# Side-chain substitutions in a minibinder against a PLAT domain-containing protein

The target was a PLAT domain-containing protein from Gemmatimonadaceae, and the sequence used may represent one domain of it.

Target sequence: MLLAGCAKPDFTEAVTPEVATSLALLSQQRGDTVSLDITLGGGAPAALGSFTGEVVQPASWRFVQCDAQQPQALLACKAHDSTVRVAAAWAGGTHAGALVRLTYVRAGTALPSDVWTMSVSEAHSVRGQSLADSLQVRAQSVAGVVR

The binding site lay mostly on β-strands, where the target's Leu74, Ala76, Ala87 and Ala89 formed a nonpolar surface beside the positively charged Lys78 and Arg85.

Starting minibinder, 88 residues: GVDLRIEEDPEDPDYVYIILYRESDGEILLKFRYRKGEINLYPFRLLFRFVLENVLEEDPEYTEEDLERDLEKVMEKLERYMEKLRRQ

A model of the two together, with the target as the first chain:
């Protein structure tokens, strides 16, 4: 049962746990910095072992760095124009929560309509099975004030 | 082309550095520290392909055929090294 006031895109509760793994963008803004977390949700988080994707930033923000948020990661990021390509993997698997943090700094006048978008081109389980047919991607985030 | 080398960590014998580099100029394209004994090779293939796709995009003389050849080569070298570690 869900309350009528709940937003439809509730990445922690709207996903069927047994078959759905989800990746979502969660953002936090502190002053002139945005942290954008590619975040794992869903029923069997340890099933995700790796993914490749792209994140497109608004023009008013500039990519600084990416960092793994869970231990023993293999992580590569490559920025080109307004896009950051990301490849990340965990040999021991993952757990629910942030996987990769992308850090941006203000490069111009920030707008309330600034939007980051994400696509995921590959995702695999720790055993190498493709998750393409079962992965849910919540592909948009808007920078918000911290807290 | 792109090739793989593996260097022992002089400070800790439980670790090696796995390095993907461009043969033409020696540029390091990927370098990470790997704890010996971890066996799942699938994450390496994903990361190596990612790096080779960057080369494909940046270098007009690098082709998809080169990418597939180099990926197969570096994965084979890594698999042989991991098998060697398992037998020690």

The binder faced this site with its first helix, its third strand and the loop between them. All structures and binding changes described here were computed by a predictive model rather than measured. Each candidate was made from, and compared with, the best design so far, called the parent.

## Candidate 1: Leu30Trp and Asn54Tyr

With Leu30Trp in the third strand and Asn54Tyr in the helix, predicted binding was weaker. In the parent, Leu30 had made no steady contact, while Asn54 had hydrogen-bonded to the target's Arg85. The candidate could not be placed reliably on the target, so the effect of each bulky ring remained unknown. The starting design stayed as the parent.

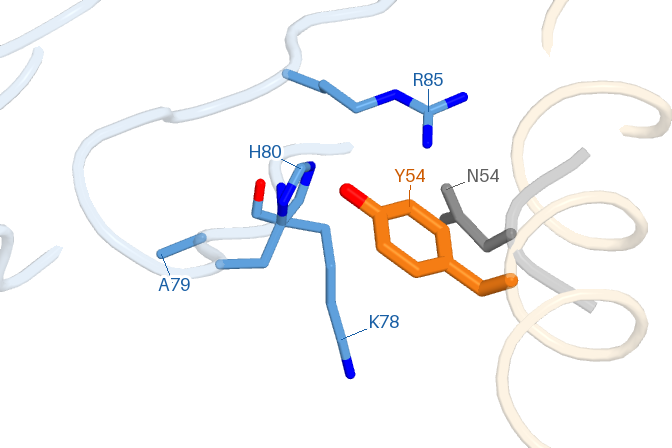
Asn54Tyr, with the old side chain in gray, the new one in orange, and the target's Lys78, Ala79, His80 and Arg85 in blue. Here and below, any dashes link polar atoms that lie close in one sampled model; a bond that most other predictions lack is treated as absent in the text.

## Candidate 2: Pro43Gln

The helix substitution Pro43Gln outperformed the parent in silico by a wide margin. Proline had rested against the target's Ala89. Glutamine kept that contact and added hydrogen bonds to the target backbone at Gly49 and Trp90. Its amide, which can both donate and accept hydrogen bonds, probably accounted for much of the gain. Elsewhere, the binder's Tyr34 met the target's Leu74, while its Leu46 lost packing against the target's Ser50 and Phe51. Gln43 was carried forward.

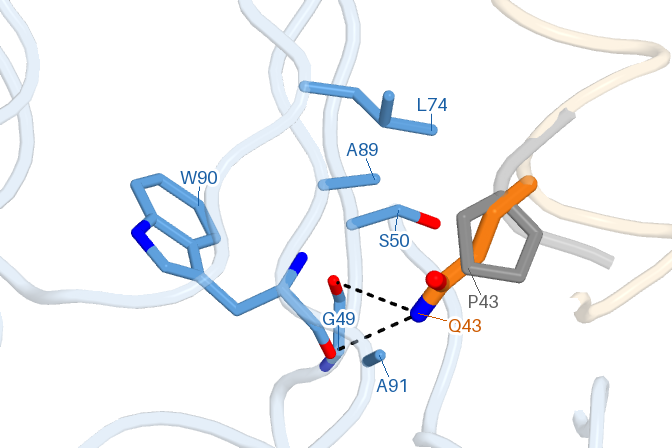
Pro43Gln beside the target's Gly49, Ala89, Trp90 and Ala91.

## Candidate 3: Phe50Tyr

Predicted binding was far weaker after Phe50Tyr, also in the helix. Phenylalanine had lain across the target's Ala76, Cys77, Lys78, Arg85, Val86 and Ala87, whereas tyrosine gave no dependable model of the complex. Because the two differ only by a hydroxyl, the patch may have lacked either room or a hydrogen-bonding partner for that group. Phe50 was retained.

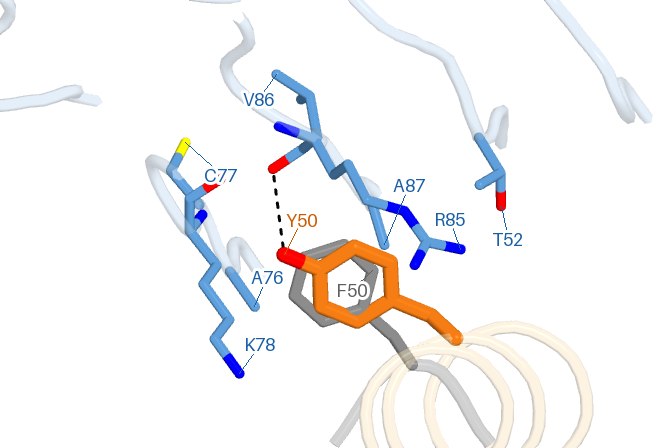
Phe50Tyr with the target's Ala76, Cys77, Lys78, Arg85, Val86 and Ala87.

## Candidate 4: Tyr34Arg and Tyr42Asp

Together, Tyr34Arg in the strand and Tyr42Asp in the helix strengthened predicted binding. Tyr34 had touched the target's Leu74; arginine preserved this, reached the target's loop residue Gln72 and hydrogen-bonded to its backbone. Asp42 gave up the tyrosine's contact with the target's Gly128, and the binder's Asn40 lost its hydrogen bond to the target backbone at Val126. The long arginine may have outweighed those losses, but neither substitution was tested alone. Both entered the parent.

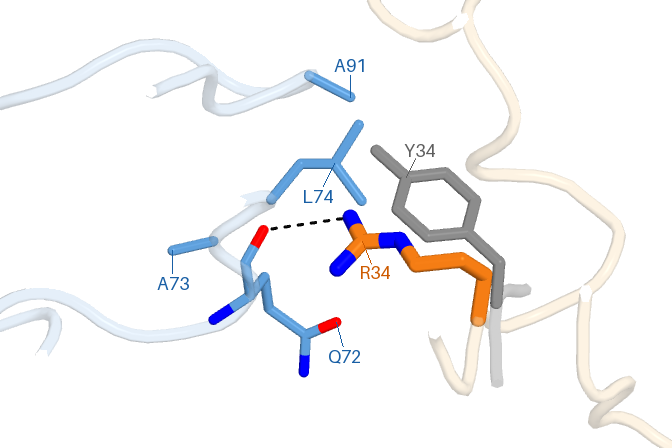
Tyr34Arg near the target's Gln72, Ala73, Leu74 and Ala91.

## Candidate 5: Phe32Ala

Phe32Ala, in the strand, left predicted binding essentially unchanged. The ring had covered the target's Leu74 and Leu75, while alanine only grazed Leu74. The binder's Glu38 gained a hydrogen bond to the target's Gln72, and its Gln43 lost one that the parent had made to the target backbone at Ala91. The ring appeared dispensable in this setting, but with no gain the parent was kept.

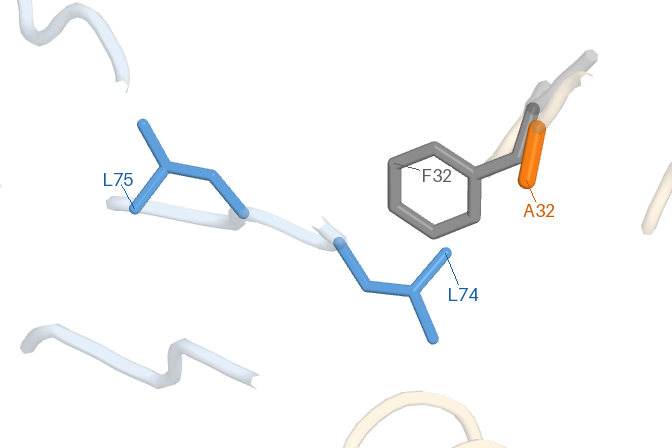
Phe32Ala opposite the target's Leu74 and Leu75.

## Candidate 6: Gln43Leu and Leu47Phe

The helix pair Gln43Leu and Leu47Phe greatly underperformed in silico. Leu43 still touched the target's Ala89, but its hydrocarbon side chain could not hydrogen-bond to Gly49, Trp90 or Ala91. Phe47 kept leucine's contacts with the target's Leu74, Leu75, Ala76 and Ala87 and added Ala88 and Ala89, while the binder's Arg34 lost its bond to the target's Gln72. Lost hydrogen bonds were a plausible cause, although crowding by the larger ring could not be excluded. Neither substitution was kept.

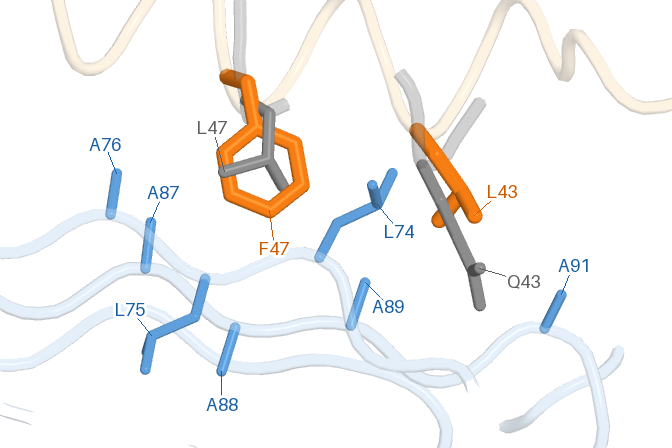
Leu47Phe and Gln43Leu with the target's Leu74, Ala76, Ala87, Ala89 and Ala91.

## Candidate 7: Leu30Glu, Glu38Pro and Glu53Asn

Combining Leu30Glu, Glu38Pro and Glu53Asn gave stronger predicted binding. On the strand, Glu30 settled against the target's Ala76, where leucine had made no lasting contact. In the loop, Pro38 gave up glutamate's glancing contacts with the target's Gln72 and Ala91. On the helix, Asn53 lost the salt bridge to the target's Arg85, but the binder's Glu57 took it over. The binder's Asn40 also regained its bond to the target's Val126. New packing or a stiffer loop may have helped, though the contributions could not be separated. All three were carried forward.

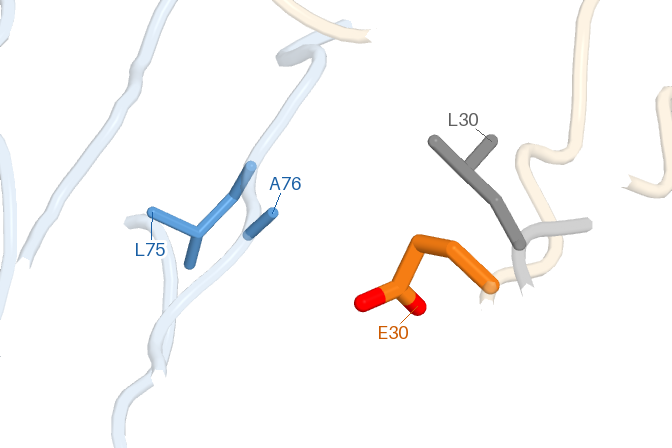
Leu30Glu beside the target's Leu75 and Ala76.

## Candidate 8: Phe32Thr and Asn54Glu

The candidate carrying Phe32Thr and Asn54Glu underperformed in silico. Thr32 only brushed the target's Leu74, against which the ring had packed. Glu54 kept asparagine's contact with the target's Lys78 and added a hydrogen bond to His80 and a salt bridge to Arg85. However, the binder's Glu30 left the target's Ala76, its Leu47 left Leu75, and its Arg34 lost the bond to Gln72. Loosening along the strand may have outweighed the new polar contacts, and the pair was dropped.

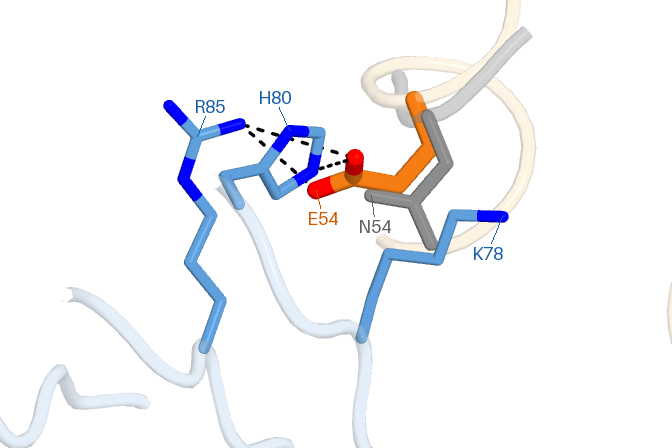
Asn54Glu among the target's Lys78, His80 and Arg85.

## Candidate 9: Glu30Trp, Arg34Ser and Gln43Val

Glu30Trp, Arg34Ser and Gln43Val together made predicted binding much weaker. The parent residues had supplied packing on the target's Ala76, Leu74 and Ala89 and hydrogen bonds to its backbone. No reliable arrangement emerged for the candidate. Valine's side chain cannot hydrogen-bond and serine has little reach, so lost backbone bonds were a reasonable but unconfirmed explanation. The parent stood.

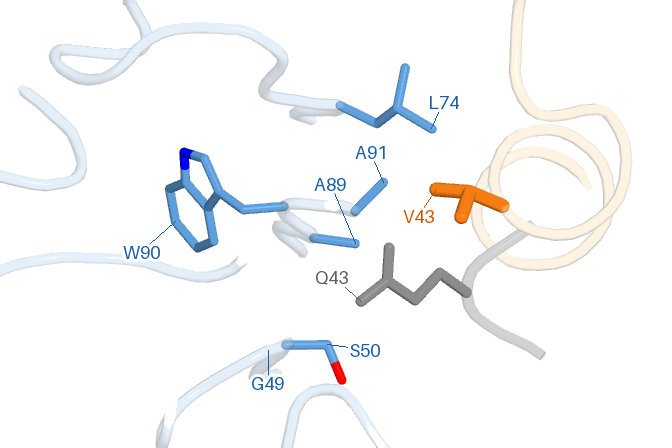
Gln43Val near the target's Gly49, Ala89, Trp90 and Ala91.

## Candidate 10: Leu46Asn

On its own, the helix substitution Leu46Asn weakened predicted binding. Leucine had lightly touched the target's Ser50, Phe51, Thr52, Ala87, Glu122 and His124, whereas asparagine held no steady contact. The binder's Arg34 also disengaged from the target's Gln72 and Leu74, and its Asn40 from Val126. Asparagine is polar and a poor helix former, and either property might have unsettled the interface. Leu46 remained.

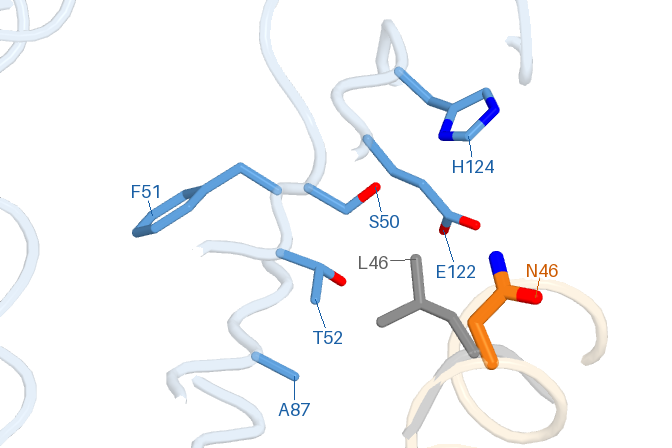
Leu46Asn with the target's Ser50, Phe51, Thr52, Ala87, Glu122 and His124.

## Candidate 11: Phe32Ala and Arg34Ala

Shortening two strand residues through Phe32Ala and Arg34Ala produced far weaker predicted binding. Both had packed against the target's Leu74. Ala32 now scarcely reached it, and Ala34 lost both that contact and the bond to Gln72. Contacts with the target's Leu75 and Ala76 were lost elsewhere. Since Phe32Ala alone had been tolerated in an earlier parent, the result pointed to the loss of Arg34, or to uncovering Leu74 from both positions at once. The candidate was set aside.

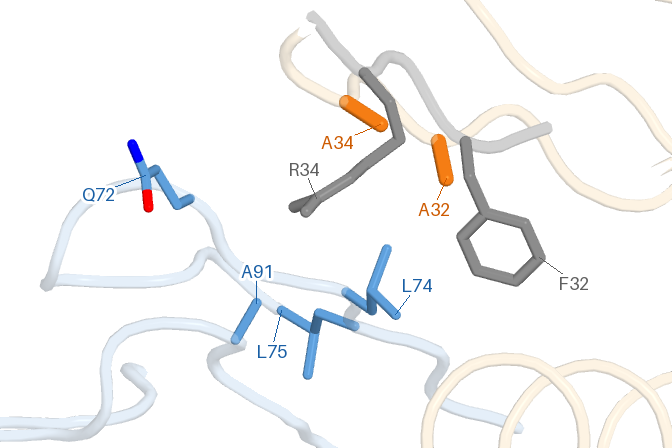
Arg34Ala and Phe32Ala opposite the target's Gln72, Leu74, Leu75 and Ala91.

## Candidate 12: Leu46Ala and Glu57Arg

With Leu46Ala and Glu57Arg in the helix, the design roughly matched the parent in silico. Ala46 lost leucine's light contacts, and Arg57 lay against the target's Arg85, replacing a salt bridge with neighboring like charges. At the target's Lys78, the binder's Glu30 replaced Glu58 as the salt-bridge partner, and its Leu29 added a backbone hydrogen bond. This rearrangement may have offset the losses. The parent was unchanged.

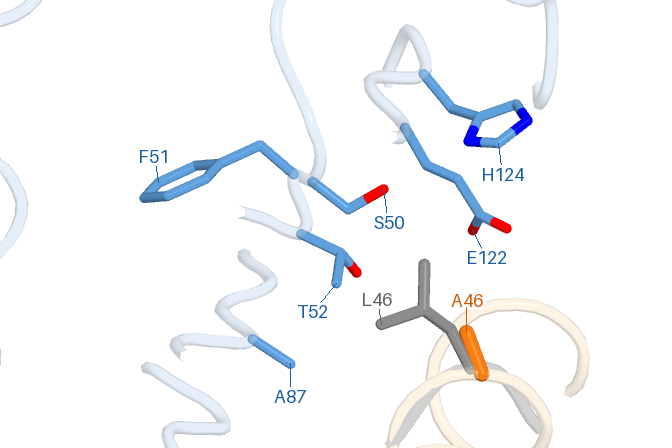
Leu46Ala beside the target's Ser50, Phe51, Thr52 and Ala87.

## Candidate 13: Phe50Ile

Phe50Ile underperformed severely in silico and was not adopted. The parent's ring had spanned the target strands bearing Ala76 and Ala87, but the isoleucine variant could not be positioned with confidence. Taken with Phe50Tyr, this suggested that neither hydrophobicity nor aromaticity alone sufficed, and that the patch favored a flat, unsubstituted ring.

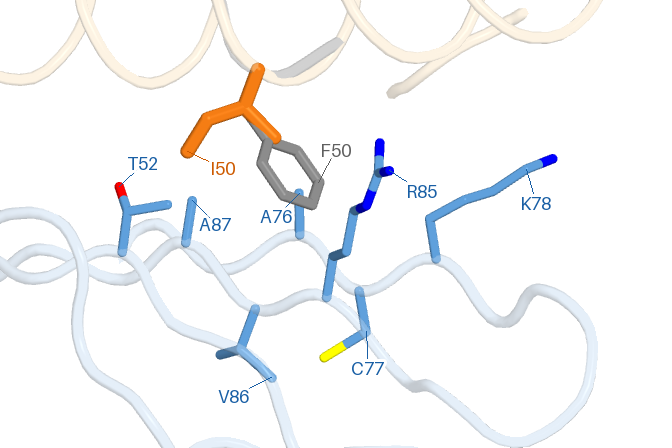
Phe50Ile, laid onto the parent's pose, with the target's Ala76, Lys78, Arg85 and Ala87.

## Candidate 14: Asn54Glu

Asn54Glu alone made no appreciable difference to predicted binding and was not carried forward. Glutamate again kept the contact with the target's Lys78 and bonded to His80 and Arg85. Such exposed interactions may barely repay the cost of displacing water. The result also implicated Phe32Thr, alone or in combination, in the decline of candidate 8, although the contacts did not explain why alanine had earlier been tolerated there.

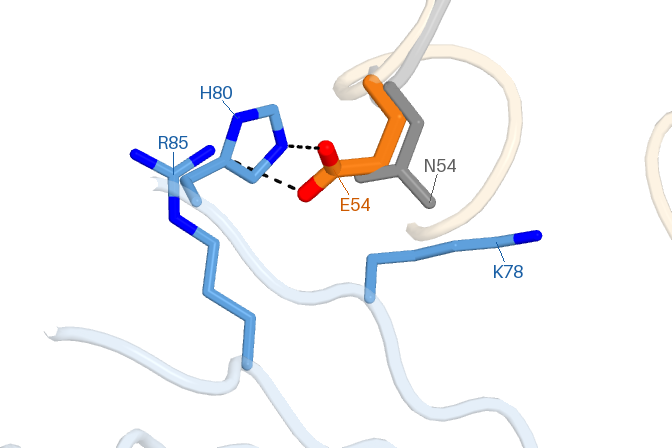
Asn54Glu with the target's Lys78, His80 and Arg85.

## Candidate 15: Glu30Arg, Arg34Asp and Leu47Val

After Glu30Arg, Arg34Asp and Leu47Val, predicted binding was weaker. Arg30 traded packing on the target's Ala76 for a hydrogen bond to the Leu75 backbone, and Asp34 lost arginine's hold on the target's Gln72 and Leu74. The shorter Val47 reached the target's Leu74 but no longer Leu75, Ala76 or Ala87. Reduced reach at binder positions 34 and 47 was a likely cause, though not an isolated one. None of the three was kept.

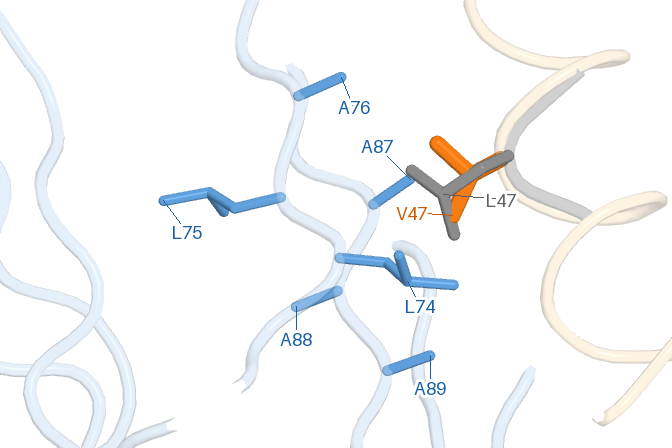
Leu47Val facing the target's Leu74, Leu75, Ala76 and Ala87.

## Candidate 16: Leu46Lys and Phe50Pro

The pairing of Leu46Lys and Phe50Pro underperformed heavily in silico and was discarded. It replaced a light contact near the target's Ser50 and the broad ring contact around Ala76 and Ala87, and no trustworthy complex resulted. Proline both removes the ring and tends to break helices, which fitted the earlier sensitivity of position 50, but lysine may also have contributed.

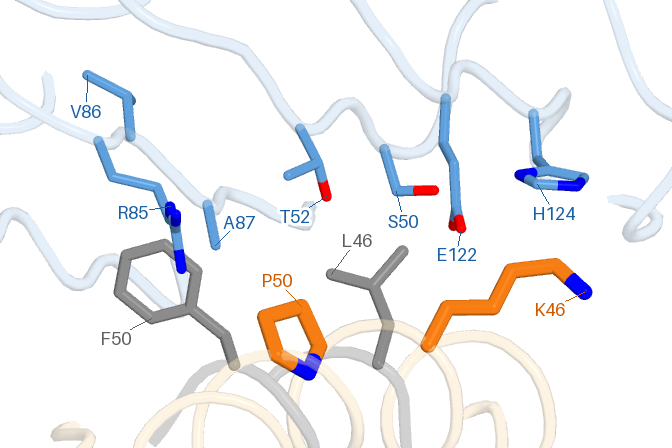
Phe50Pro and Leu46Lys with the target's Ser50, Thr52, Arg85, Val86 and Ala87.

## Candidate 17: Leu46Met

Leu46Met performed on a par with the parent in silico, so leucine stayed. Methionine exchanged diffuse contacts for packing on the target's Ser50, and the binder's Phe32 gained contact with the target's Ala76. The binder's Arg34 and Asn40 lost the same contacts as with Leu46Asn, so those losses alone could not explain that earlier decline. The tolerance of methionine and alanine suggested that position 46 suited nonpolar, helix-favoring residues.

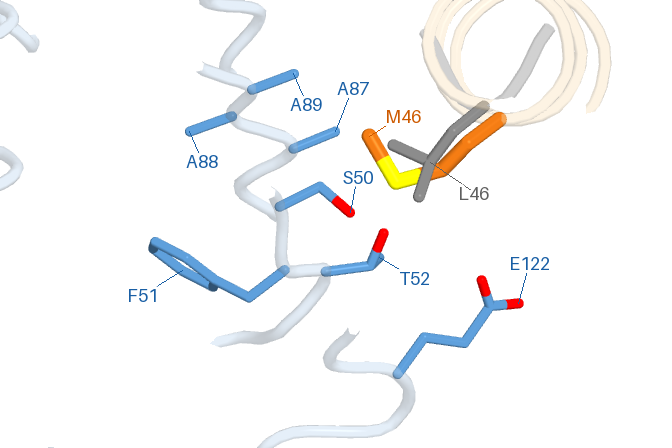
Leu46Met near the target's Ser50, Phe51, Thr52 and Ala87.

## Candidate 18: Leu47Ile

With Leu47Ile, predicted binding stayed about level. Isoleucine kept the contacts with the target's Leu74 and Ala87 and exchanged Leu75 and Ala76 for Ala88. An aliphatic side chain of the same size apparently covered this surface comparably well. The parent was retained.

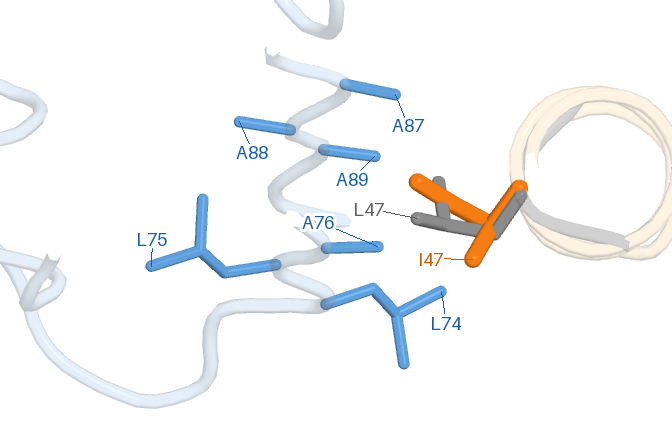
Leu47Ile against the target's Leu74, Leu75, Ala76, Ala87 and Ala88.

## The final design and what the predictions favored

Candidate 7 was the best design overall, with far stronger predicted binding than the start and a confidently modelled interface. It carried Leu30Glu, Tyr34Arg, Glu38Pro, Tyr42Asp, Pro43Gln and Glu53Asn.

Final sequence: GVDLRIEEDPEDPDYVYIILYRESDGEILEKFRRRKGPINLDQFRLLFRFVLNNVLEEDPEYTEEDLERDLEKVMEKLERYMEKLRRQ

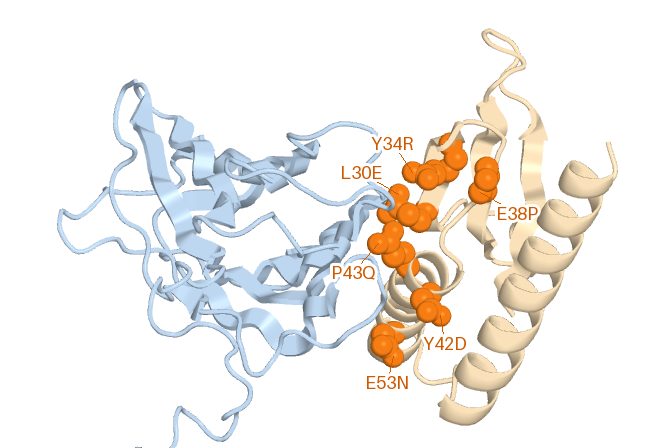
The whole final complex, with the target in pale blue, the binder in pale orange and the side chains that differ from the start as orange spheres.

The predictions favored an interface built around binder positions 43, 47 and 50. Glutamine at 43, the only gain traced to a single substitution, bonded to the target backbone at Gly49, Trp90 and Ala91. Leucine or isoleucine at 47 covered the target's Leu74 and Ala87, and phenylalanine at 50 lay across the target's strands. On the binder's strand, the favored arrangement placed Phe32 and Arg34 over the target's Leu74, although the evidence for arginine came only from combined substitutions.

The edges were more permissive. The binder's Glu57 and Glu58 paired with the target's Arg85 and Lys78, but an additional salt bridge from position 54 brought no predicted benefit. The predictions argued against replacing Phe50, even with tyrosine, and against asparagine at 46. Less directly, they disfavored nonpolar residues at 43, short side chains at 34 and threonine at 32.